The binder covers a surface of the gammaproteobacterial chemotaxis protein CheW that is built mainly from β-strands, with contributions from a helix and several loops. Aliphatic side chains lie among acidic and basic ones here, and a strand edge offers backbone hydrogen bonds.

CheW sequence: MNAITAPHNSEALDDSVQHLSFRVRQARYALPIELVREIIEYGQVTAVPMMPTFIHGVINLRGNVVPVLDLAARFGFELTEPGKRTCIVIIELELDGNGQAQRIGLVVDAVDAVLDIDPRDVEQAPPFGTGIRTDFIAGMARDERGFTIILDVRRVLSLDDIRQLSLAQQAV

Starting minibinder, 90 residues: ESSFRRGLRRYIKKASGKKAERLKKAEKLYDKYANKELTPETAEKIFSDFKKALGLGPDSPVLRVKPKQFVFDSPEEVFSILELLIVKMD

The two are predicted to dock like this:
Amino acid sequence: MNAITAPHNSEALDDSVQHLSFRVRQARYALPIELVREIIEYGQVTAVPMMPTFIHGVINLRGNVVPVLDLAARFGFELTEPGKRTCIVIIELELDGNGQAQRIGLVVDAVDAVLDIDPRDVEQAPPFGTGIRTDFIAGMARDERGFTIILDVRRVLSLDDIRQLSLAQQAV
Amino acid sequence: ESSFRRGLRRYIKKASGKKAERLKKAEKLYDKYANKELTPETAEKIFSDFKKALGLGPDSPVLRVKPKQFVFDSPEEVFSILELLIVKMD
Repeated sequence: MNAITAPHNSEALDDSVQHLSFRVRQARYALPIELVREIIEYGQVTAVPMMPTFIHGVINLRGNVVPVLDLAARFGFELTEPGKRTCIVIIELELDGNGQAQRIGLVVDAVDAVLDIDPRDVEQAPPFGTGIRTDFIAGMARDERGFTIILDVRRVLSLDDIRQLSLAQQAV
Repeated sequence: ESSFRRGLRRYIKKASGKKAERLKKAEKLYDKYANKELTPETAEKIFSDFKKALGLGPDSPVLRVKPKQFVFDSPEEVFSILELLIVKMD
């Protein structure tokens, strides 16, 4: 006879959600690892005119055109100055709910690690003090290295601008 | 205890069969290099051997960066990046 308290599923003790941790400027950020497709070296981004500065441009990823956002610029900082550790993190999202996925590159200053984040340890962002818009923040996690800002990726991405970028490229 | 080893033990606990064997090879590789000085040659070797341990070819699609394109201060940093390969094995 199962006790009512048995809804505590024992495998649920390991309900951590894996994230990719990375740096932009002086802060650590994370996004769910299930979104990550690959990480590539920063290089040869083709600028697209008439777009917001955070729409850094496009890259040719093995014959496919992939739009690229500069996260520093998206957060309201100056554009990323590329260094030895600068990478593009390629993520993939469903845009339309019909299974069609879009790949998007995110310029970051460095990729750090895979983090296991327990949802119970995720805190709400304070209303001020993070340095970026609070609607970009899904939560914050603390570890021995300090706070990591968990991004709400869909809020950070300007999907309408990305769609317009894709349409402009078709017209070229 | 390093973050990489902690994660690796977790992956091994959940795995079985050939996947568990590959992850145990990766653990032995970590033990071999974790306390050694890092050189550019050693970083290249770790990347190559780690992919081999996981049964991956040199053209792994997940991680298309070369060790020389990073500034690694220790083997631990090398393994921290390579953990992505384990996470994306399926």

In the starting design, binder helix 1 makes polar contacts with CheW Asp14, Gln18 and Asp116. A long binder loop follows the target strand from Glu38 to Glu41 and reaches Lys84, Arg85 and Cys87. Binder helix 4 rests against CheW Ile33, Ile39, Val111 and Val114.

All structures and binding outcomes here are computational estimates, and none has been measured. Each design makes one substitution in the parent, meaning the best binder up to that point, and is compared with it.

## L84F

With L84F in helix 4, predicted binding is stronger. The leucine touches CheW Ile33 and Ile39, whereas the phenylalanine also reaches Val36 and Glu38, so the ring probably fills this largely nonpolar patch more completely. Elsewhere, binder Arg6 gains a salt bridge to CheW Glu144, and the loop loses some packing but gains backbone hydrogen bonds to CheW Glu41. This design becomes the parent.

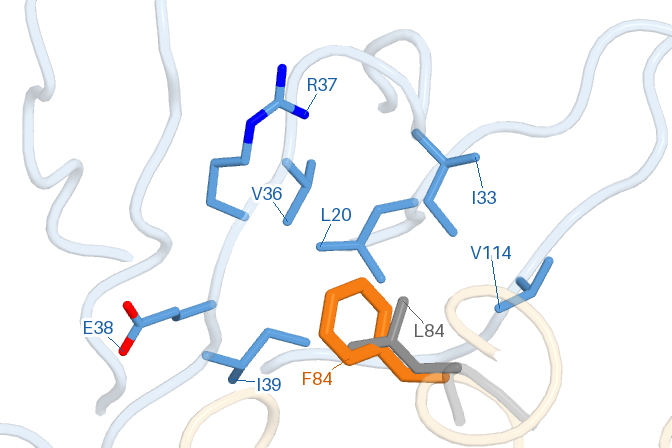
L84F, with the old side chain in gray, the new one in orange, and CheW residues including Ile33, Val36, Glu38 and Ile39 in blue. These views use one predicted model apiece and draw its polar contacts as dashes; the text follows the consensus of the predictions, so the two can differ.

## F84Y

F84Y, at the same position, is predicted to destabilize the complex greatly. The phenylalanine lies against CheW Ile33, Val36, Glu38 and Ile39, but the tyrosine design cannot be placed reliably on the target. The patch may have neither room nor a hydrogen-bond partner for the added hydroxyl.

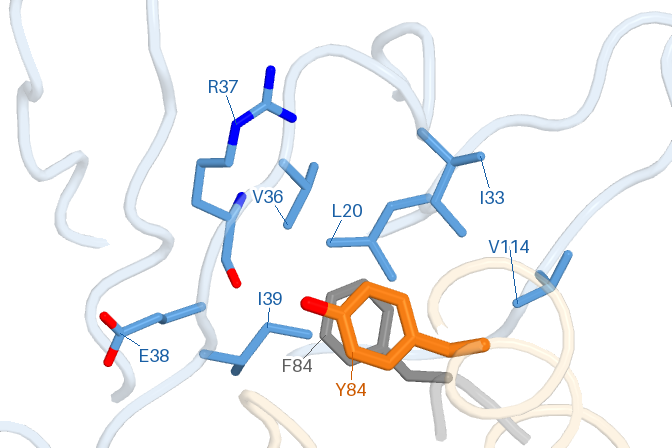
F84Y beside CheW Ile33, Val36, Glu38 and Ile39.

## V87I

The helix 4 substitution V87I weakens predicted binding. Both side chains contact CheW Ile33 and Val114, so the extra carbon finds no new partner. Binder Arg6 loses its salt bridge to CheW Glu144, but the local contacts leave the result unexplained.

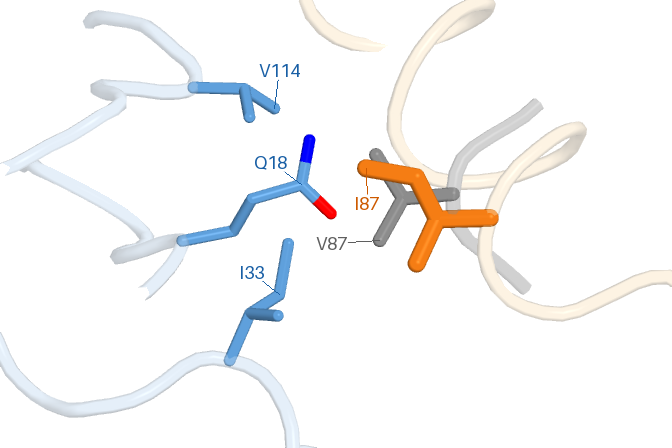
V87I with CheW Gln18, Ile33 and Val114.

## R64K

Predicted binding is weaker with R64K in the loop. Lysine keeps the backbone hydrogen bonds to CheW Ile39 and Glu41 and the packing against Ile40, and it avoids the arginine's close approach to the like-charged CheW Arg62. Losses elsewhere may outweigh that relief: binder Arg6, Lys66 and Phe70 give up contacts with CheW Glu144, Glu41 and Cys87, respectively.

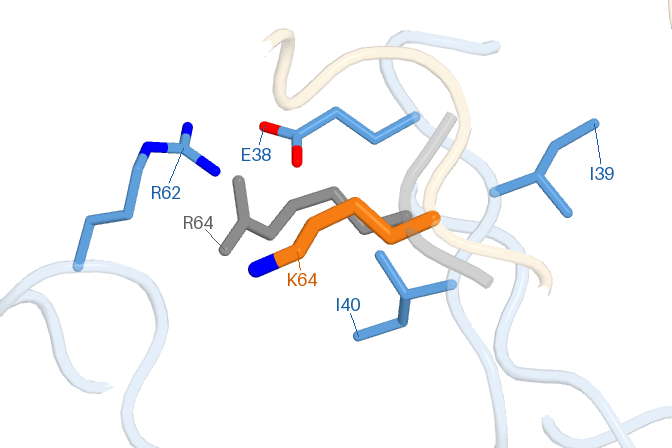
R64K near CheW Glu38, Ile39, Ile40 and Arg62.

## Q69I

Q69I, further along the loop, makes predicted binding much weaker. The glutamine only grazes CheW Glu41 and Lys84, yet the isoleucine design has no dependable bound arrangement. Such light contacts do not explain the effect, though a β-branched, nonpolar residue might alter the loop's shape.

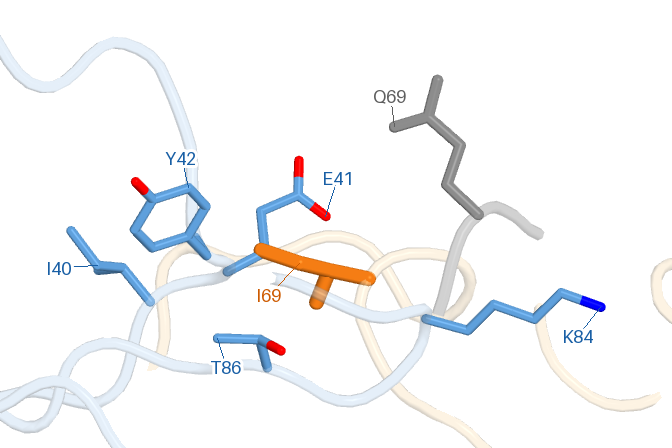
Q69I laid onto the parent's pose, near CheW Glu41, Tyr42 and Lys84.

## E83F

In helix 4, E83F is predicted to destabilize the complex severely. The glutamate rests against CheW Val114, and with phenylalanine the binder's placement becomes uncertain. Glutamate can pack through its methylene groups while keeping its charge in water, an arrangement that a bulky ring may be unable to mimic.

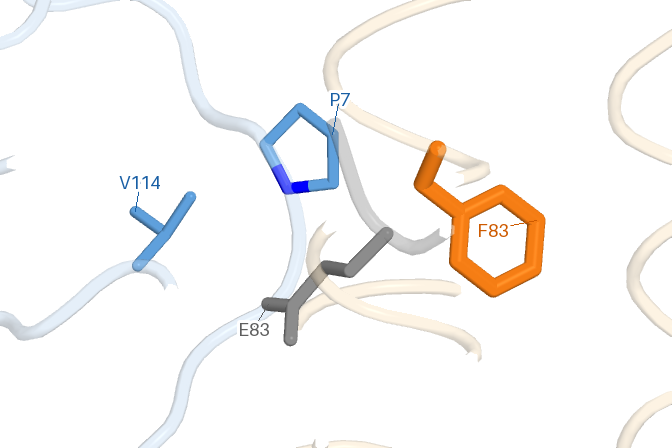
E83F with CheW Pro7 and Val114.

## Y11F

Y11F in helix 1 gives far weaker predicted binding. The tyrosine hydrogen-bonds to CheW Gln18, and the phenylalanine design yields no trustworthy model of the complex. Since only the hydroxyl is removed, that bond probably helps position the helix.

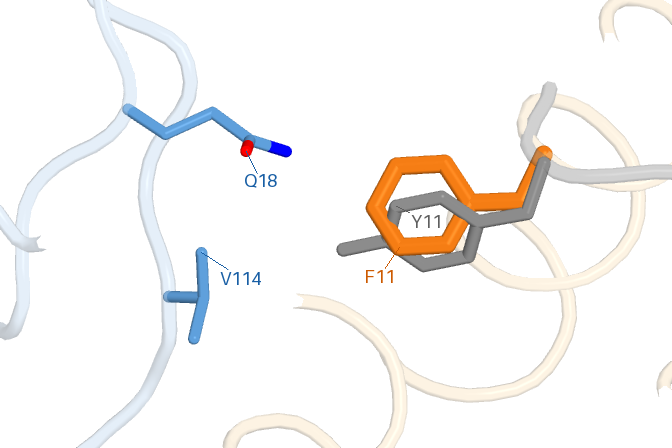
Y11F next to CheW Gln18 and Val114.

## R10L

Predicted binding is much weaker with R10L, also in helix 1. The arginine forms a salt bridge with CheW Asp116 that leucine cannot make, and no clear binding mode emerges for this design. The charge pair appears to be an important anchor.

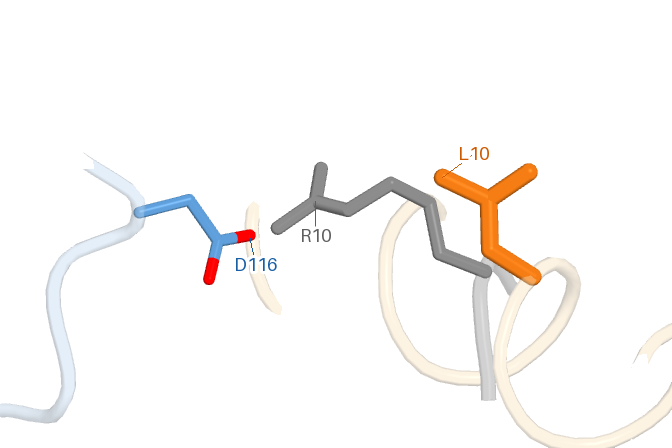
R10L with CheW Asp116.

## V71Q

The loop substitution V71Q is predicted to stabilize the complex substantially. Glutamine preserves the valine's packing against CheW Lys84 and adds a backbone hydrogen bond to CheW Arg85. A flexible polar residue may let the loop settle better along this basic stretch. The gain comes despite losing the salt bridge between binder Arg6 and CheW Glu144, and L84F/V71Q becomes the parent.

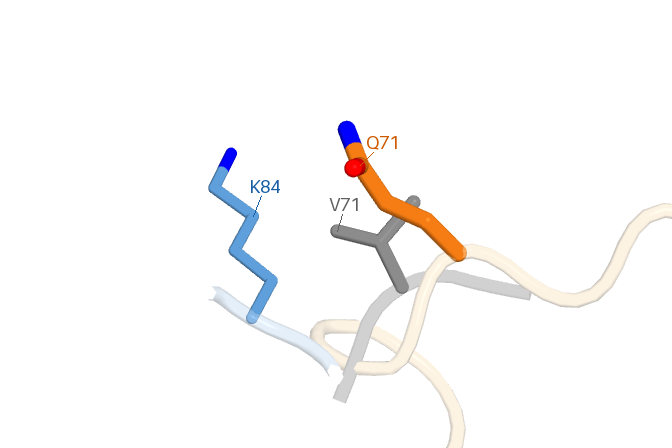
V71Q beside CheW Lys84.

## V87H

With V87H in helix 4, predicted binding is far weaker. Histidine retains the valine's contacts with CheW Ile33 and Val114 and also touches Gln18. Taken with V87I, this suggests that the site prefers a small nonpolar side chain, with a larger, polar ring especially costly.

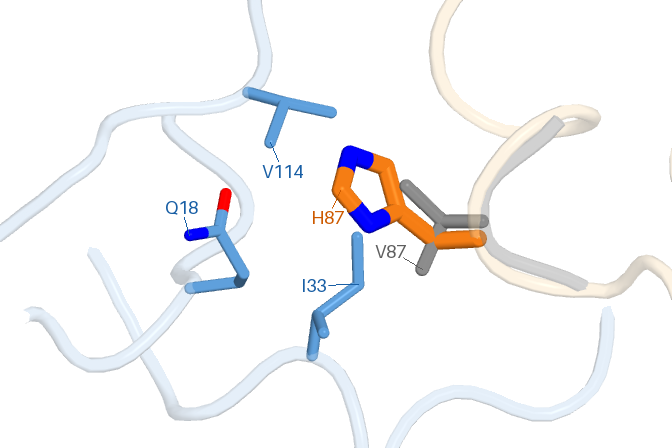
V87H among CheW Gln18, Ile33 and Val114.

## Q69D

Q69D in the loop is predicted to destabilize the complex markedly. Both residues merely brush CheW Lys84, but binder Lys66 loses a salt bridge to CheW Glu41, perhaps disturbed by the new negative charge. Since isoleucine also fares poorly here, glutamine may support the loop's conformation.

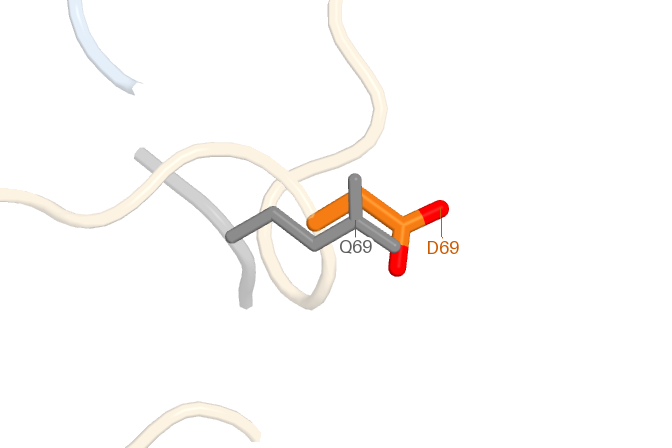
Q69D, with no CheW residue near enough to be drawn.

## E83D

Shortening a helix 4 side chain with E83D leaves predicted binding much weaker. The glutamate lies against CheW Val114, while the aspartate design has no reliable position on the target. Charge alone is evidently insufficient. Together with E83F, this points to a need for glutamate's reach, flexibility or helix preference.

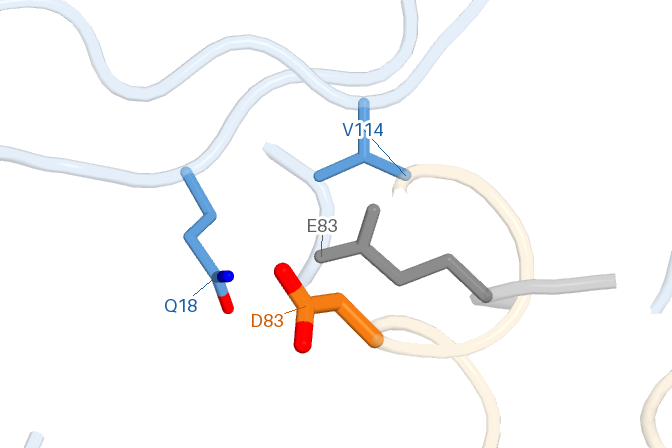
E83D near CheW Gln18 and Val114.

## E77K

The charge reversal E77K in helix 4 greatly weakens predicted binding. In the parent, the glutamate forms a salt bridge with CheW Arg85. Lysine makes no lasting target contact and is probably repelled by that arginine. Among other shifts, binder Phe70 loses its packing against CheW Arg85, and binder Lys14 its salt bridge to CheW Asp14.

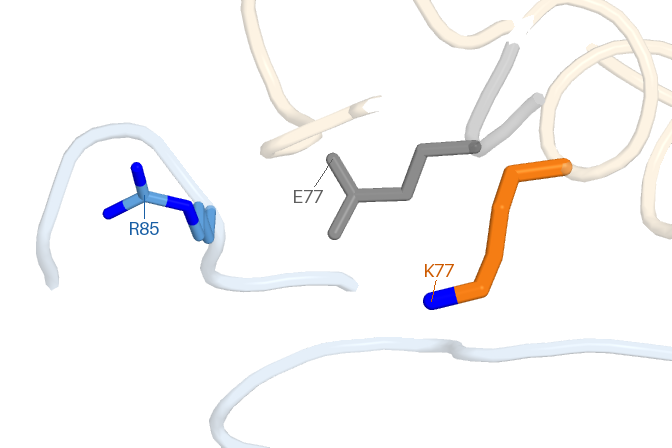
E77K with CheW Arg85.

## K14R

K14R in helix 1 is predicted to destabilize the complex considerably. The lysine pairs with CheW Asp14, whereas arginine finds no stable partner despite its equal charge. Binder Gln71 also loses its backbone hydrogen bond to CheW Arg85. The broader guanidinium group may fit poorly here.

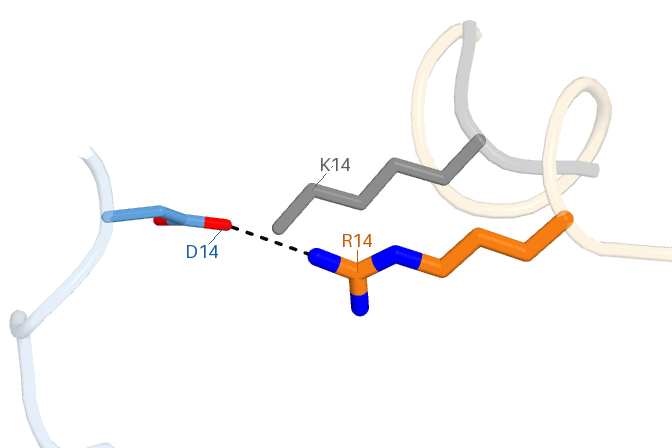
K14R next to CheW Asp14.

## F70D

Predicted binding is weaker when the loop carries F70D. The phenylalanine lies against CheW Arg85 and Cys87, while aspartate instead contacts CheW Lys84 and forms a salt bridge with it. That bridge, even with new contacts from binder Val65 and Gln71, apparently does not repay the lost aromatic packing.

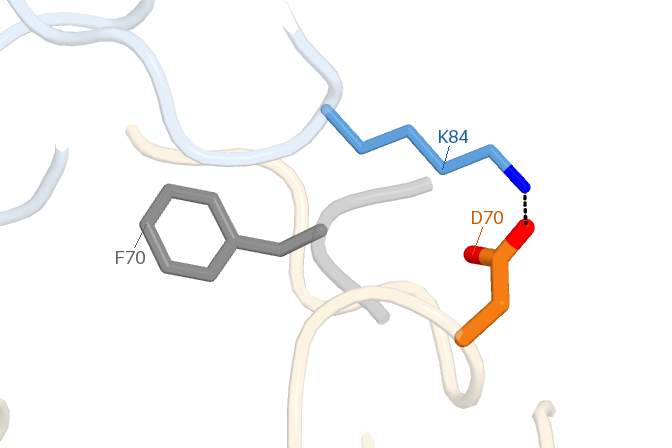
F70D beside CheW Lys84, with the parent laid onto the new pose.

## P61W

P61W in the loop results in much weaker predicted binding. Both residues touch CheW Arg62, but the salt bridges from binder Lys14 to CheW Asp14 and from binder Glu77 to CheW Arg85 disappear. Losing proline's rigidity, or adding tryptophan's bulk, may shift how the binder sits.

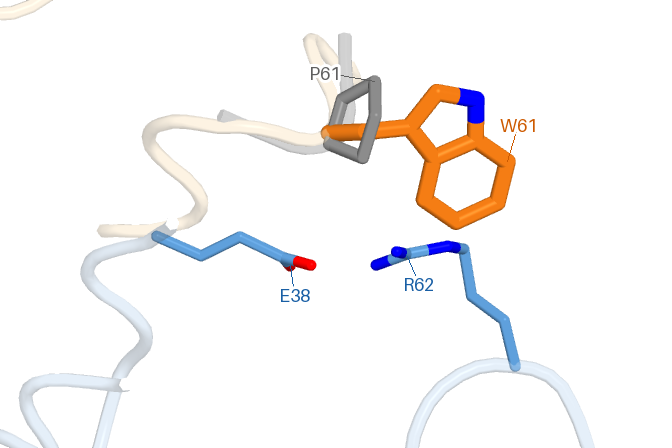
P61W with CheW Glu38 and Arg62.

## Q71M

The loop substitution Q71M is predicted to destabilize the complex. Methionine leans against CheW Arg85 but lacks the glutamine's backbone hydrogen bond to it and its packing against CheW Lys84. Several other contacts also rearrange. Valine lacks that hydrogen bond too, so glutamine may favor a loop geometry that neither nonpolar residue supports.

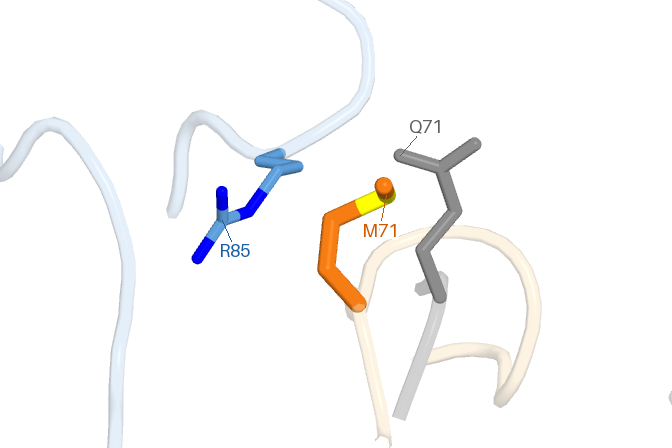
Q71M beside CheW Arg85, with the parent laid onto the new pose.

## V65I

With V65I in the loop, predicted binding is stronger. Valine scarcely reaches CheW Glu41 and Cys87, whereas isoleucine packs against CheW Ile40 and Glu41. The extra carbon probably closes a gap over the strand while preserving β-branching. This substitution is kept.

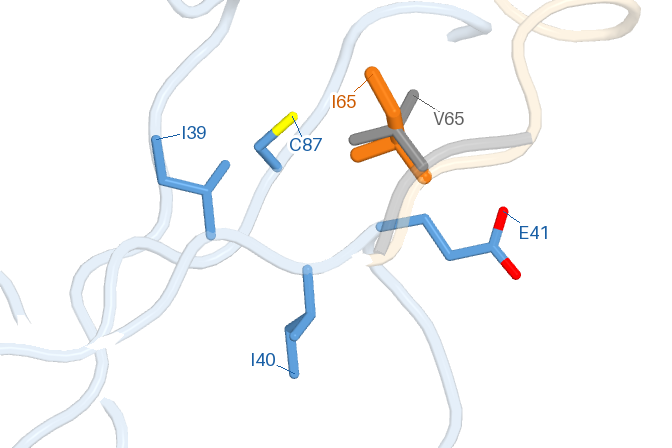
V65I with CheW Ile39, Ile40, Glu41 and Cys87.

## What CheW wants from a binder

The best design is V65I/V71Q/L84F, with a confidently modelled interface and much stronger predicted binding than the starting design.

Final sequence: ESSFRRGLRRYIKKASGKKAERLKKAEKLYDKYANKELTPETAEKIFSDFKKALGLGPDSPVLRIKPKQFQFDSPEEVFSILEFLIVKMD

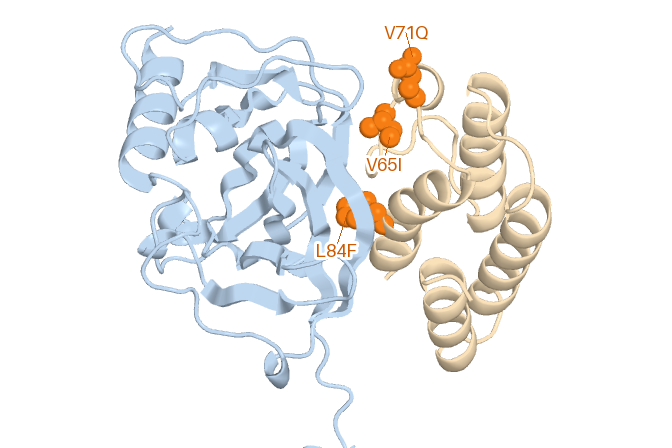
The final complex, with CheW in pale blue, the binder in pale orange and the V65I/V71Q/L84F side chains as orange spheres.

The predictions favor closely fitted nonpolar side chains on helix 4: phenylalanine at binder position 84 over CheW Ile33, Val36 and Ile39, and a small valine at 87 against CheW Ile33 and Val114. In the binder loop, they favor backbone pairing with CheW Ile39 and Glu41, supported by isoleucine at 65, an aromatic ring at 70 against CheW Arg85 and Cys87, and glutamine at 71.

Around this core, the preferred polar pairs are binder Arg10 with CheW Asp116, binder Tyr11 with CheW Gln18, and binder Glu77 with CheW Arg85. The predictions also favor keeping binder Pro61, Arg64, Gln69 and Glu83, as well as Lys14, although its salt bridge is absent from the final model.

They disfavor a ring hydroxyl at binder position 84, extra bulk at 87, a positive charge at 77 and removal of the polar groups at 10 and 11. Even the conservative exchanges K14R, R64K and E83D weaken predicted binding, suggesting that this surface selects for side-chain length and shape as well as charge.